The target was a bacterial FeS cluster biogenesis domain-containing protein. Its binding site spanned several beta strands, a neighbouring helix and the loops around them.

Target sequence: MLEITKTAVRQFKKLLTNSEVKDGVIRIYASGGGCCPSYGIDVLKEGLKGDKLIEKDGIKIYVEPPVFYGLKNGKISYSYLKKGFNVKQPSCC

The starting binder was a 113-residue nanobody: QVQLVESGGGLVQPGRSLRLSCAASGYNFHFLRMAWYRQAPGKQRELVASIYNYGNTNYADSVKGRFTISRDNGKNTVYLQMNSLKPEDTAVYYCNVGGSAYWGQGTQVTVSS

A model of the two together, with the target as the first chain:
């Protein structure tokens, strides 16, 4: 089961609060190719067709299906030291 | 407060080049997609180019081979190098970060003789 930590949720809330989009949602997607795709985060008005919805701590987080299934037992967190999100994959090349 | 500051627009002759910059402040955008959109008068805003946090890029067909998007994550800045400009490139160019999250005020690019 994909884990989204409290630190990541706090940062998602910050993105939503700073957004010009009222009542926006977080979208997590894969970018790039290969065995270990890169991941990205968008703020959108709504999720895209086919996305998997995770509701946590009052926000909606849409996850692209390949990411949702590919990060099964993975973790998304935020590192204040690195000032960025971290994605831990259980199996990658 | 998050701010997106665009620069580099202007009036140029066809065939010339411009380089747009968009400096973002108020948040670390390393995991966020950065993009340039444009809107000509009477038309819908369209994606020109986007660049993902790890450098993967997408371009509209109309600008492939002429425009190059890049980013400097250390400076929280996205660039658009626009070469071989054509009159049909005339538009207001908008910086975008994080999909619908953040938009700049726009910078005018006009290509005419």
């Amino acid at each position: 089961m994909l884990e989204i930590t409290k630190t990541a949720v706090r940062q998602f809330k910050k993105l939503l609060t700073n957004s010009e989009v009222k009542d926006g949602v977080i979208r997590i997607y894969a970018s790039g190719g290969g065995c270990c795709p890169s991941y990205g985060i968008d703020v959108l008005k709504e999720g895209l067709k086919g996305d998997k919805l995770i509701e946590k701590d009052g926000i909606k987080i849409y996850v692209e299906p390949p990411v949702f299934y590919g990060l099964k037992n993975g973790k998304i967190s935020y590192s204040y030291l690195k000032k960025g999100f971290n994605v831990k994959q259980p199996s990658c090349c | 407060q998050v701010q997106l500051v665009e620069s580099g627009g202007g009036l140029v002759q066809p065939g010339r080049s411009l380089r747009l910059s968009c400096a973002a402040s108020g948040y670390n955008f390393h995991f966020l997609r950065m993009a340039w959109y444009r809107q000509a008068p009477g038309k819908q805003r369209e994606l020109v180019a986007s660049i993902y946090n790890y450098g993967n890029t997408n371009y509209a067909d109309s600008v492939k081979g002429r425009f190059t998007i890049s980013r400097d994550n250390g400076k929280n800045t996205v660039y658009l190098q626009m070469n071989s400009l054509k009159p049909e490139d005339t538009a207001v160019y908008y910086c975008n970060v994080g999909g619908s999250a953040y938009w700049g005020q726009g910078t005018q690019v006009t290509v005419s003789s």

Residues are numbered sequentially along each chain, not by an antibody scheme. Every structure described here, and every gain or loss in binding, is a computational estimate rather than a measurement.

In the starting model, the binder's CDR1 and CDR3 made backbone hydrogen bonds with the target's Ile41 and Val43, and both reached the helix around Leu15. CDR2 lay near the target's Tyr29 and Ser38. Each mutant was made from the running best, initially this design.

Carrying N28T, the binder was predicted to bind less well. Its Asn28, in CDR1, had rested against the target's Lys83 and hydrogen-bonded to that residue's backbone. Threonine is branched and has a shorter polar reach, so it may not have been able to do the same, though the mutant gave no reliable pose to check.

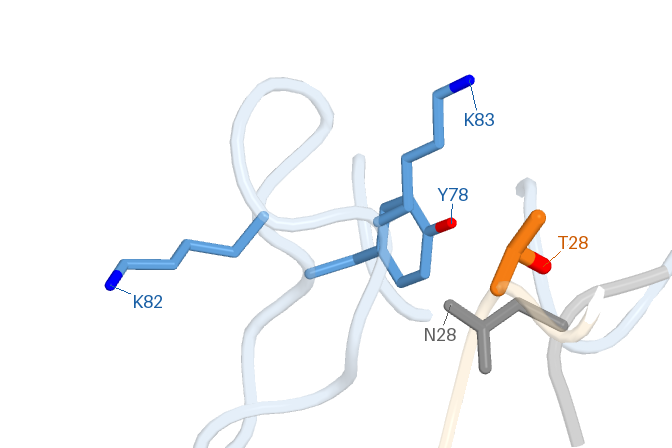
N28T near the target's Tyr78, Lys82 and Lys83, with the old side chain gray, the new one orange and target residues blue. Dashes in these pictures mark polar contacts in a single prediction; only those that persist from model to model count as bonds in the text.

Upon the changes N28D and G98A, the modelled complex formed less readily. Aspartate has asparagine's shape but cannot donate a hydrogen bond to a backbone carbonyl. Alanine added a methyl group in CDR3, where Gly98 had paired backbones with the target's Val43. Either could have hurt, and the mutant could not be placed with confidence.

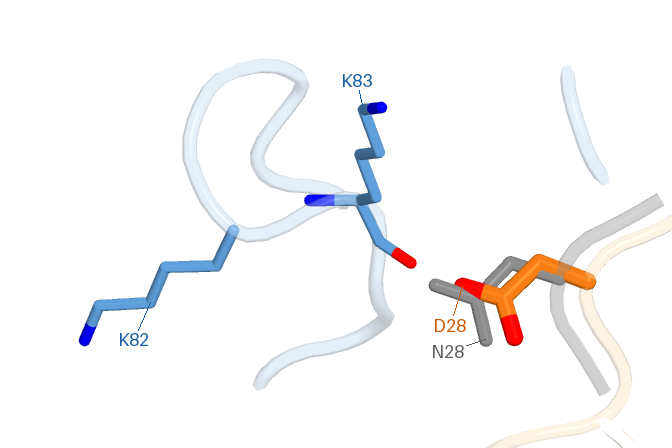
N28D, laid onto the earlier design's pose, beside the target's Lys82 and Lys83.

Engineered into the running best, N28T and R33Y loosened predicted binding. Arg33 in CDR1 had formed a salt bridge with the target's Asp42, which neutral tyrosine cannot do. The pose was again uncertain, and since N28T had been a setback alone, this said little about position 33.

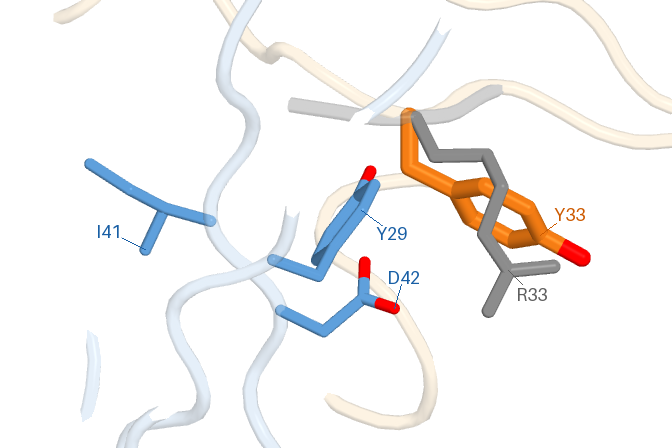
R33Y, laid onto the earlier design's pose, near the target's Tyr29, Ile41 and Asp42.

With Y54W and Y102F, the binder was greatly improved in predicted binding and became the running best. In CDR2, Tyr54 had packed only against the target's Ser38, whereas tryptophan spread across Tyr29, Ala30, Ser31, Ser38 and Tyr39. In CDR3, Phe102 gave up tyrosine's hydrogen bond to the backbone of the target's Leu15 and lay against Leu15 and Asn18. The broad indole ring looked like the main gain, but the two changes were not separated.

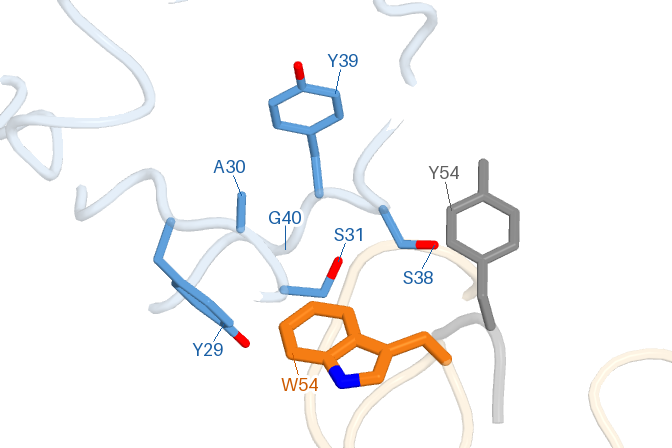
Y54W among the target's Tyr29, Ala30, Ser31, Ser38 and Tyr39.

Upon N28S and W54Y, the complex was computed to form less readily. Ser28 kept no stable hold on the target, where asparagine had leaned on Lys83. The restored Tyr54 hydrogen-bonded to the backbone of the target's Ser31 but no longer covered Tyr29, Ala30 or Tyr39. That suggested broad coverage was worth more here than a hydrogen bond, although the serine may have shared the blame.

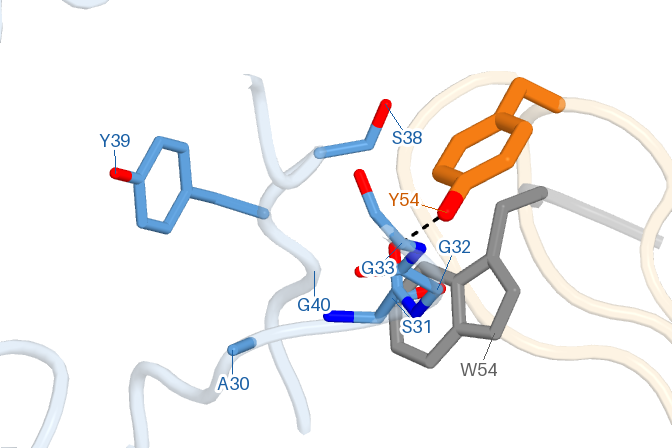
W54Y near the target's Ser31, Gly32, Ser38 and Tyr39.

Introduced on its own, F31W tightened predicted binding and was carried forward. Phe31 in CDR1 had sat in a largely hydrophobic patch made by the target's Tyr39, Gly40, Ile41, Phe85 and Val87. Tryptophan kept those contacts and the backbone bond to Ile41, and also reached Ile76, probably filling the space more completely. The binder's framework residue Trp103 also gained a backbone hydrogen bond to the target's Glu20.

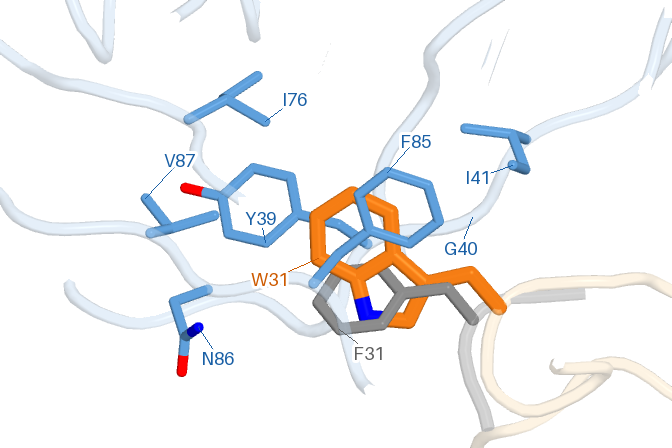
F31W with the target's Tyr39, Ile41, Ile76, Phe85 and Val87.

Carrying G98S, the binder was severely impaired in predicted binding. Gly98's backbone bond to the target's Val43 disappeared, and serine only grazed Asp42 and Val43. CDR1's contacts shifted too, with Tyr27 losing the target's Gln11 and Lys14. Close backbone pairing apparently left no room for even a small side chain, or needed a conformation that glycine adopts most easily.

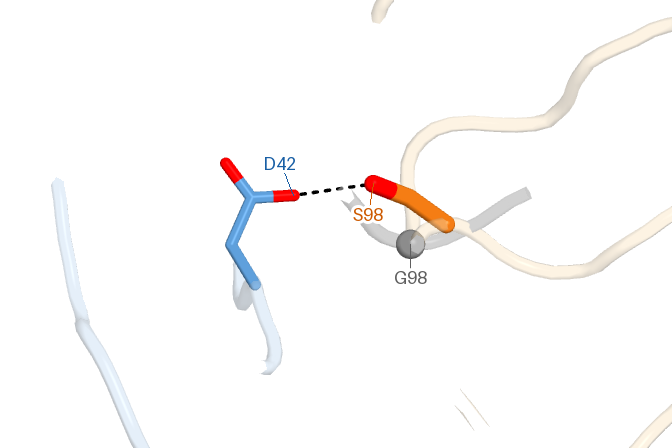
G98S beside the target's Asp42.

Upon G26S and F102R, the modelled complex formed far less readily. Gly26 in CDR1 had hardly brushed the target's Lys14, while Phe102 had covered Leu15, Asn18 and Ser19. Swapping that ring for a flexible, charged chain beside a leucine was a plausible cause, but no trustworthy pose emerged, and losing the glycine could also have mattered.

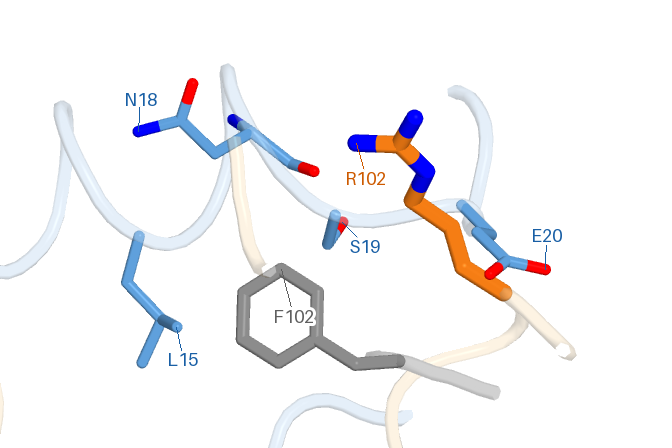
F102R, laid onto the earlier design's pose, near the target's Leu15, Asn18, Ser19 and Glu20.

Built into the running best, N53W and S100Y tightened predicted binding, and both were kept. Tyr100 in CDR3 retained serine's backbone bond to the target's Val43 and added packing against Val21, Val43, Leu44 and Lys45. Trp53 in CDR2 lost asparagine's hydrogen bond to the backbone of the target's Tyr39 and made little contact. In CDR1, Asn28 picked up the target's Tyr78 and His30 picked up Gly84, so the gain had several possible sources.

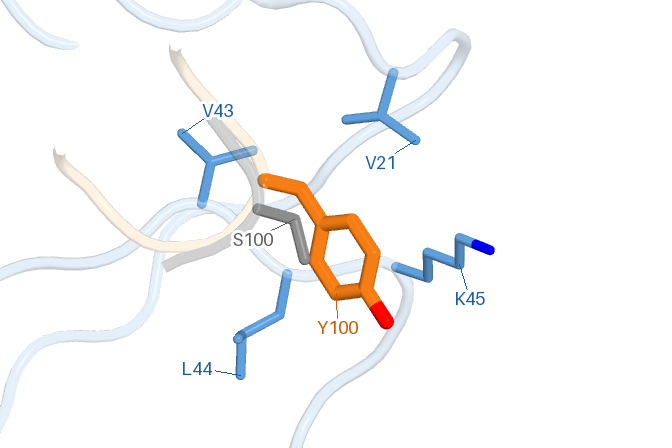
S100Y with the target's Val21, Val43, Leu44 and Lys45.

With W31F and Y100G, the binder was expected to bind far more weakly. Phe31 still touched the target's Ile41 and Phe85 but lost Tyr39, Gly40, Ile76 and Val87. Gly100 kept the backbone bond to Val43, shed the tyrosine's packing and may have made CDR3 floppier. The result fitted the earlier preference for tryptophan at 31, without showing how the cost was divided.

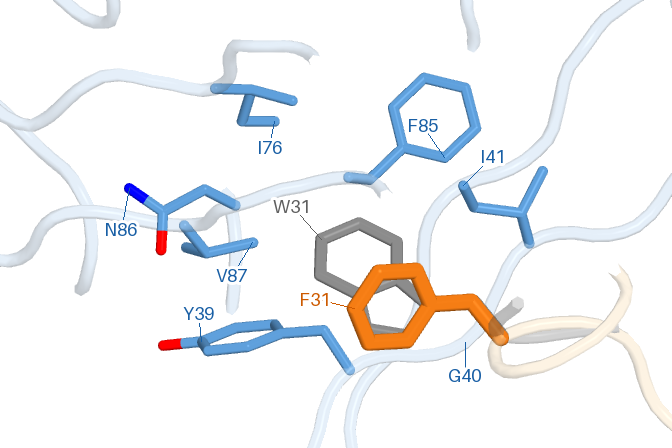
W31F among the target's Tyr39, Ile41, Ile76, Phe85 and Val87.

Upon W31F and A101G, the complex was predicted to form much less readily. Phe31 again held only the target's Ile41 and Phe85. In CDR3, Gly101 kept the backbone bond to the target's Glu20 but lacked the methyl group that had rested on Val43. CDR1 also lost its hydrogen bonds to Tyr78 and the Phe85 backbone. Both changes removed nonpolar packing, which probably explained the drop.

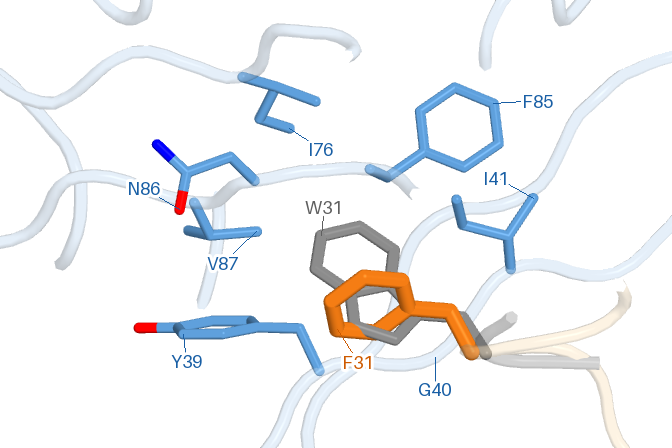
W31F in this mutant, with the target's Tyr39, Ile41, Ile76, Phe85 and Val87.

Engineered together, R33Y and W53V sharply loosened predicted binding and left no dependable pose. Trp53 had only skimmed the target's Tyr39, whereas Arg33 had both packed against Asp42 and paired with its charge. The lost salt bridge was the likelier culprit, though valine could have altered the shape of CDR2.

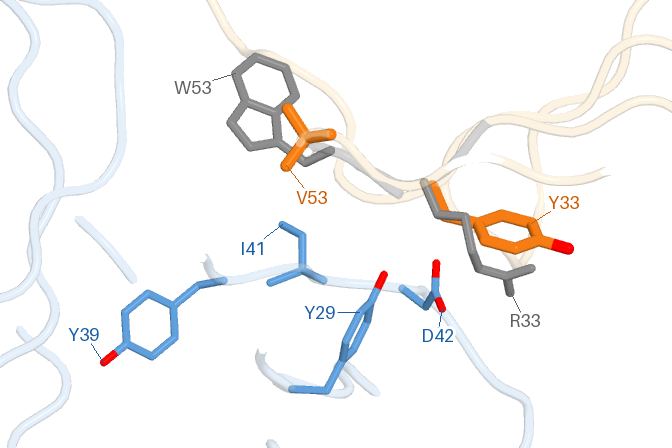
R33Y and W53V, laid onto the earlier design's pose, near the target's Tyr29, Tyr39, Ile41 and Asp42.

Carrying W53F and G98W, the binder was heavily impaired in computed binding. Phe53 was as marginal against the target's Tyr39 as tryptophan had been. Trp98 lost the backbone bond to Val43 and scarcely met Asp42, while Tyr100 made new contacts with the target's helix. As with serine, a side chain at 98 seemed to disrupt the backbone pairing.

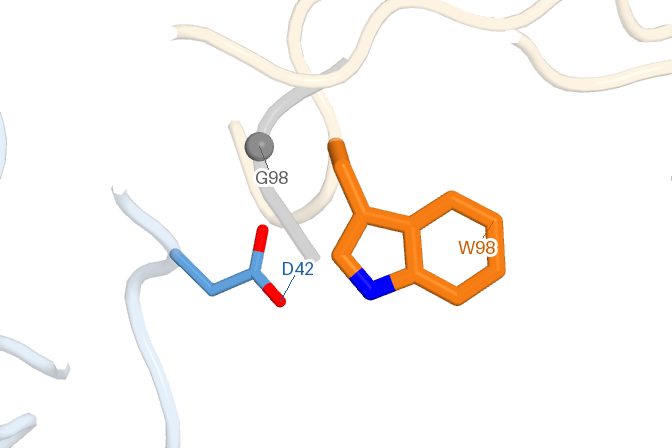
G98W beside the target's Asp42.

Upon Y27Q and Y100A, the modelled complex formed more readily, making this the running best. Tyr27 in CDR1 had packed against the target's Lys14 and Leu15 and hydrogen-bonded to the Gln11 backbone. Glutamine traded all that for a hydrogen bond to Asn18, a natural amide partner. Ala100 lost the tyrosine's packing but kept the backbone bond to Val43, and Ala101 gained contact with the target's Ser19. The contacts did not readily explain the improvement, but they showed that a ring at 100 was dispensable, at least alongside Gln27.

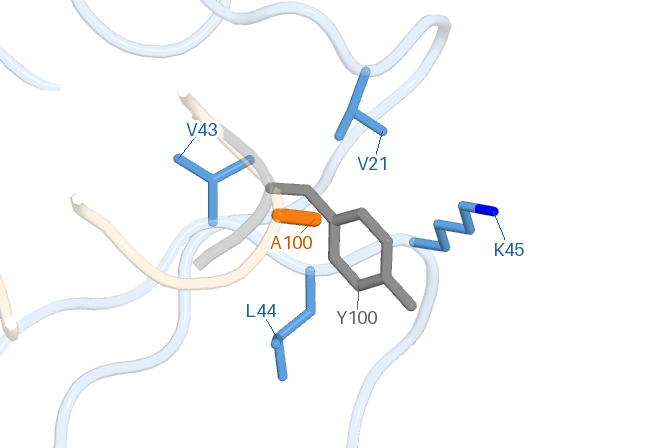
Y100A near the target's Val21, Val43, Leu44 and Lys45.

Placed in the running best, H30I and F102H greatly loosened predicted binding. His30 had lain against the target's Gly84 and Phe85 and hydrogen-bonded to the Phe85 backbone, which an isoleucine side chain cannot do. Histidine at 102 offered the target's Leu15 a smaller, more polar ring. With the pose unresolved, either or both could have been responsible.

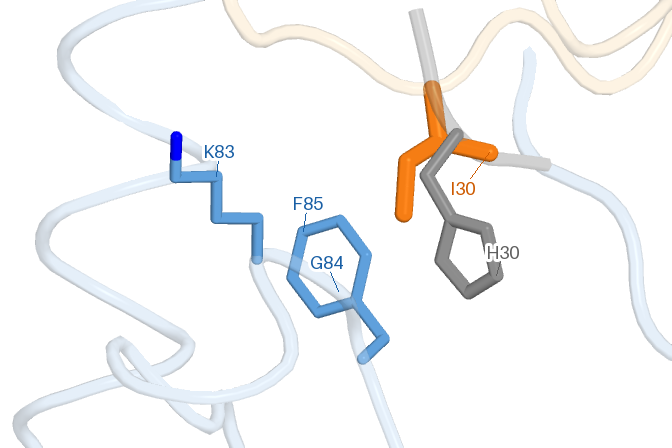
H30I, laid onto the earlier design's pose, near the target's Lys83, Gly84 and Phe85.

With G98E and G99I, the binder was far weaker in predicted binding and had no convincing pose. The two CDR3 glycines had made backbone hydrogen bonds to the target's Val43 and Asp42, respectively. Larger residues probably crowded that strand, and glutamate may also have been repelled by Asp42.

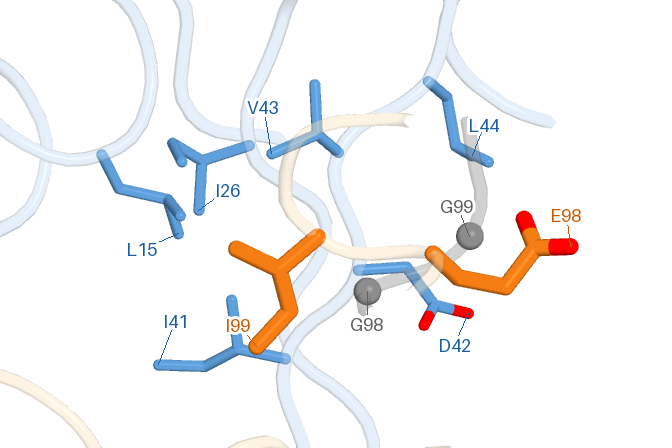
G98E and G99I, laid onto the earlier design's pose, near the target's Leu15, Ile41, Asp42 and Val43.

The best design overall carried Y27Q, F31W, N53W, Y54W, S100A and Y102F. It was predicted to bind far better than the start, with a confidently modelled interface.

Final sequence: QVQLVESGGGLVQPGRSLRLSCAASGQNFHWLRMAWYRQAPGKQRELVASIYWWGNTNYADSVKGRFTISRDNGKNTVYLQMNSLKPEDTAVYYCNVGGAAFWGQGTQVTVSS

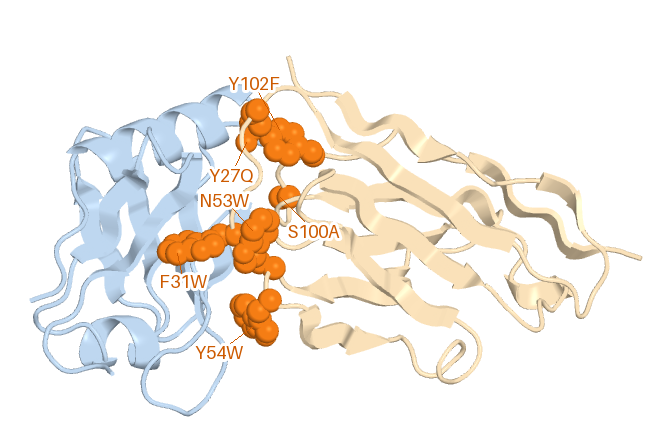
The final complex, with the target pale blue, the binder pale orange and side chains that differ from the start as orange spheres.

For this target, the predictions favor a binder that pairs backbones with the strand from Ile41 to Val43 and sets large aromatic rings nearby. The clearest preferences were tryptophan at binder position 31, reaching the target's Ile76, Phe85 and Val87, and glycine at 98, where every replacement came in a losing mutant. Evidence from paired changes also supported tryptophan at 54, over the target's Tyr29 and Tyr39, and phenylalanine at 102, against Leu15.

Among the binder's polar residues, the predictions favor keeping Asn28 by the target's Tyr78 and Lys83 and, less certainly, His30 by Phe85 and Arg33 opposite Asp42. Glutamine at 27 and alanine at 100 worked as a pair, while position 53 offered little direct contact. The changes to avoid are adding bulk at 98 or 99, shrinking Trp31, replacing Asn28 and, more tentatively, removing the charge at 33, putting glycine at 100 or 101, or placing arginine or histidine at 102.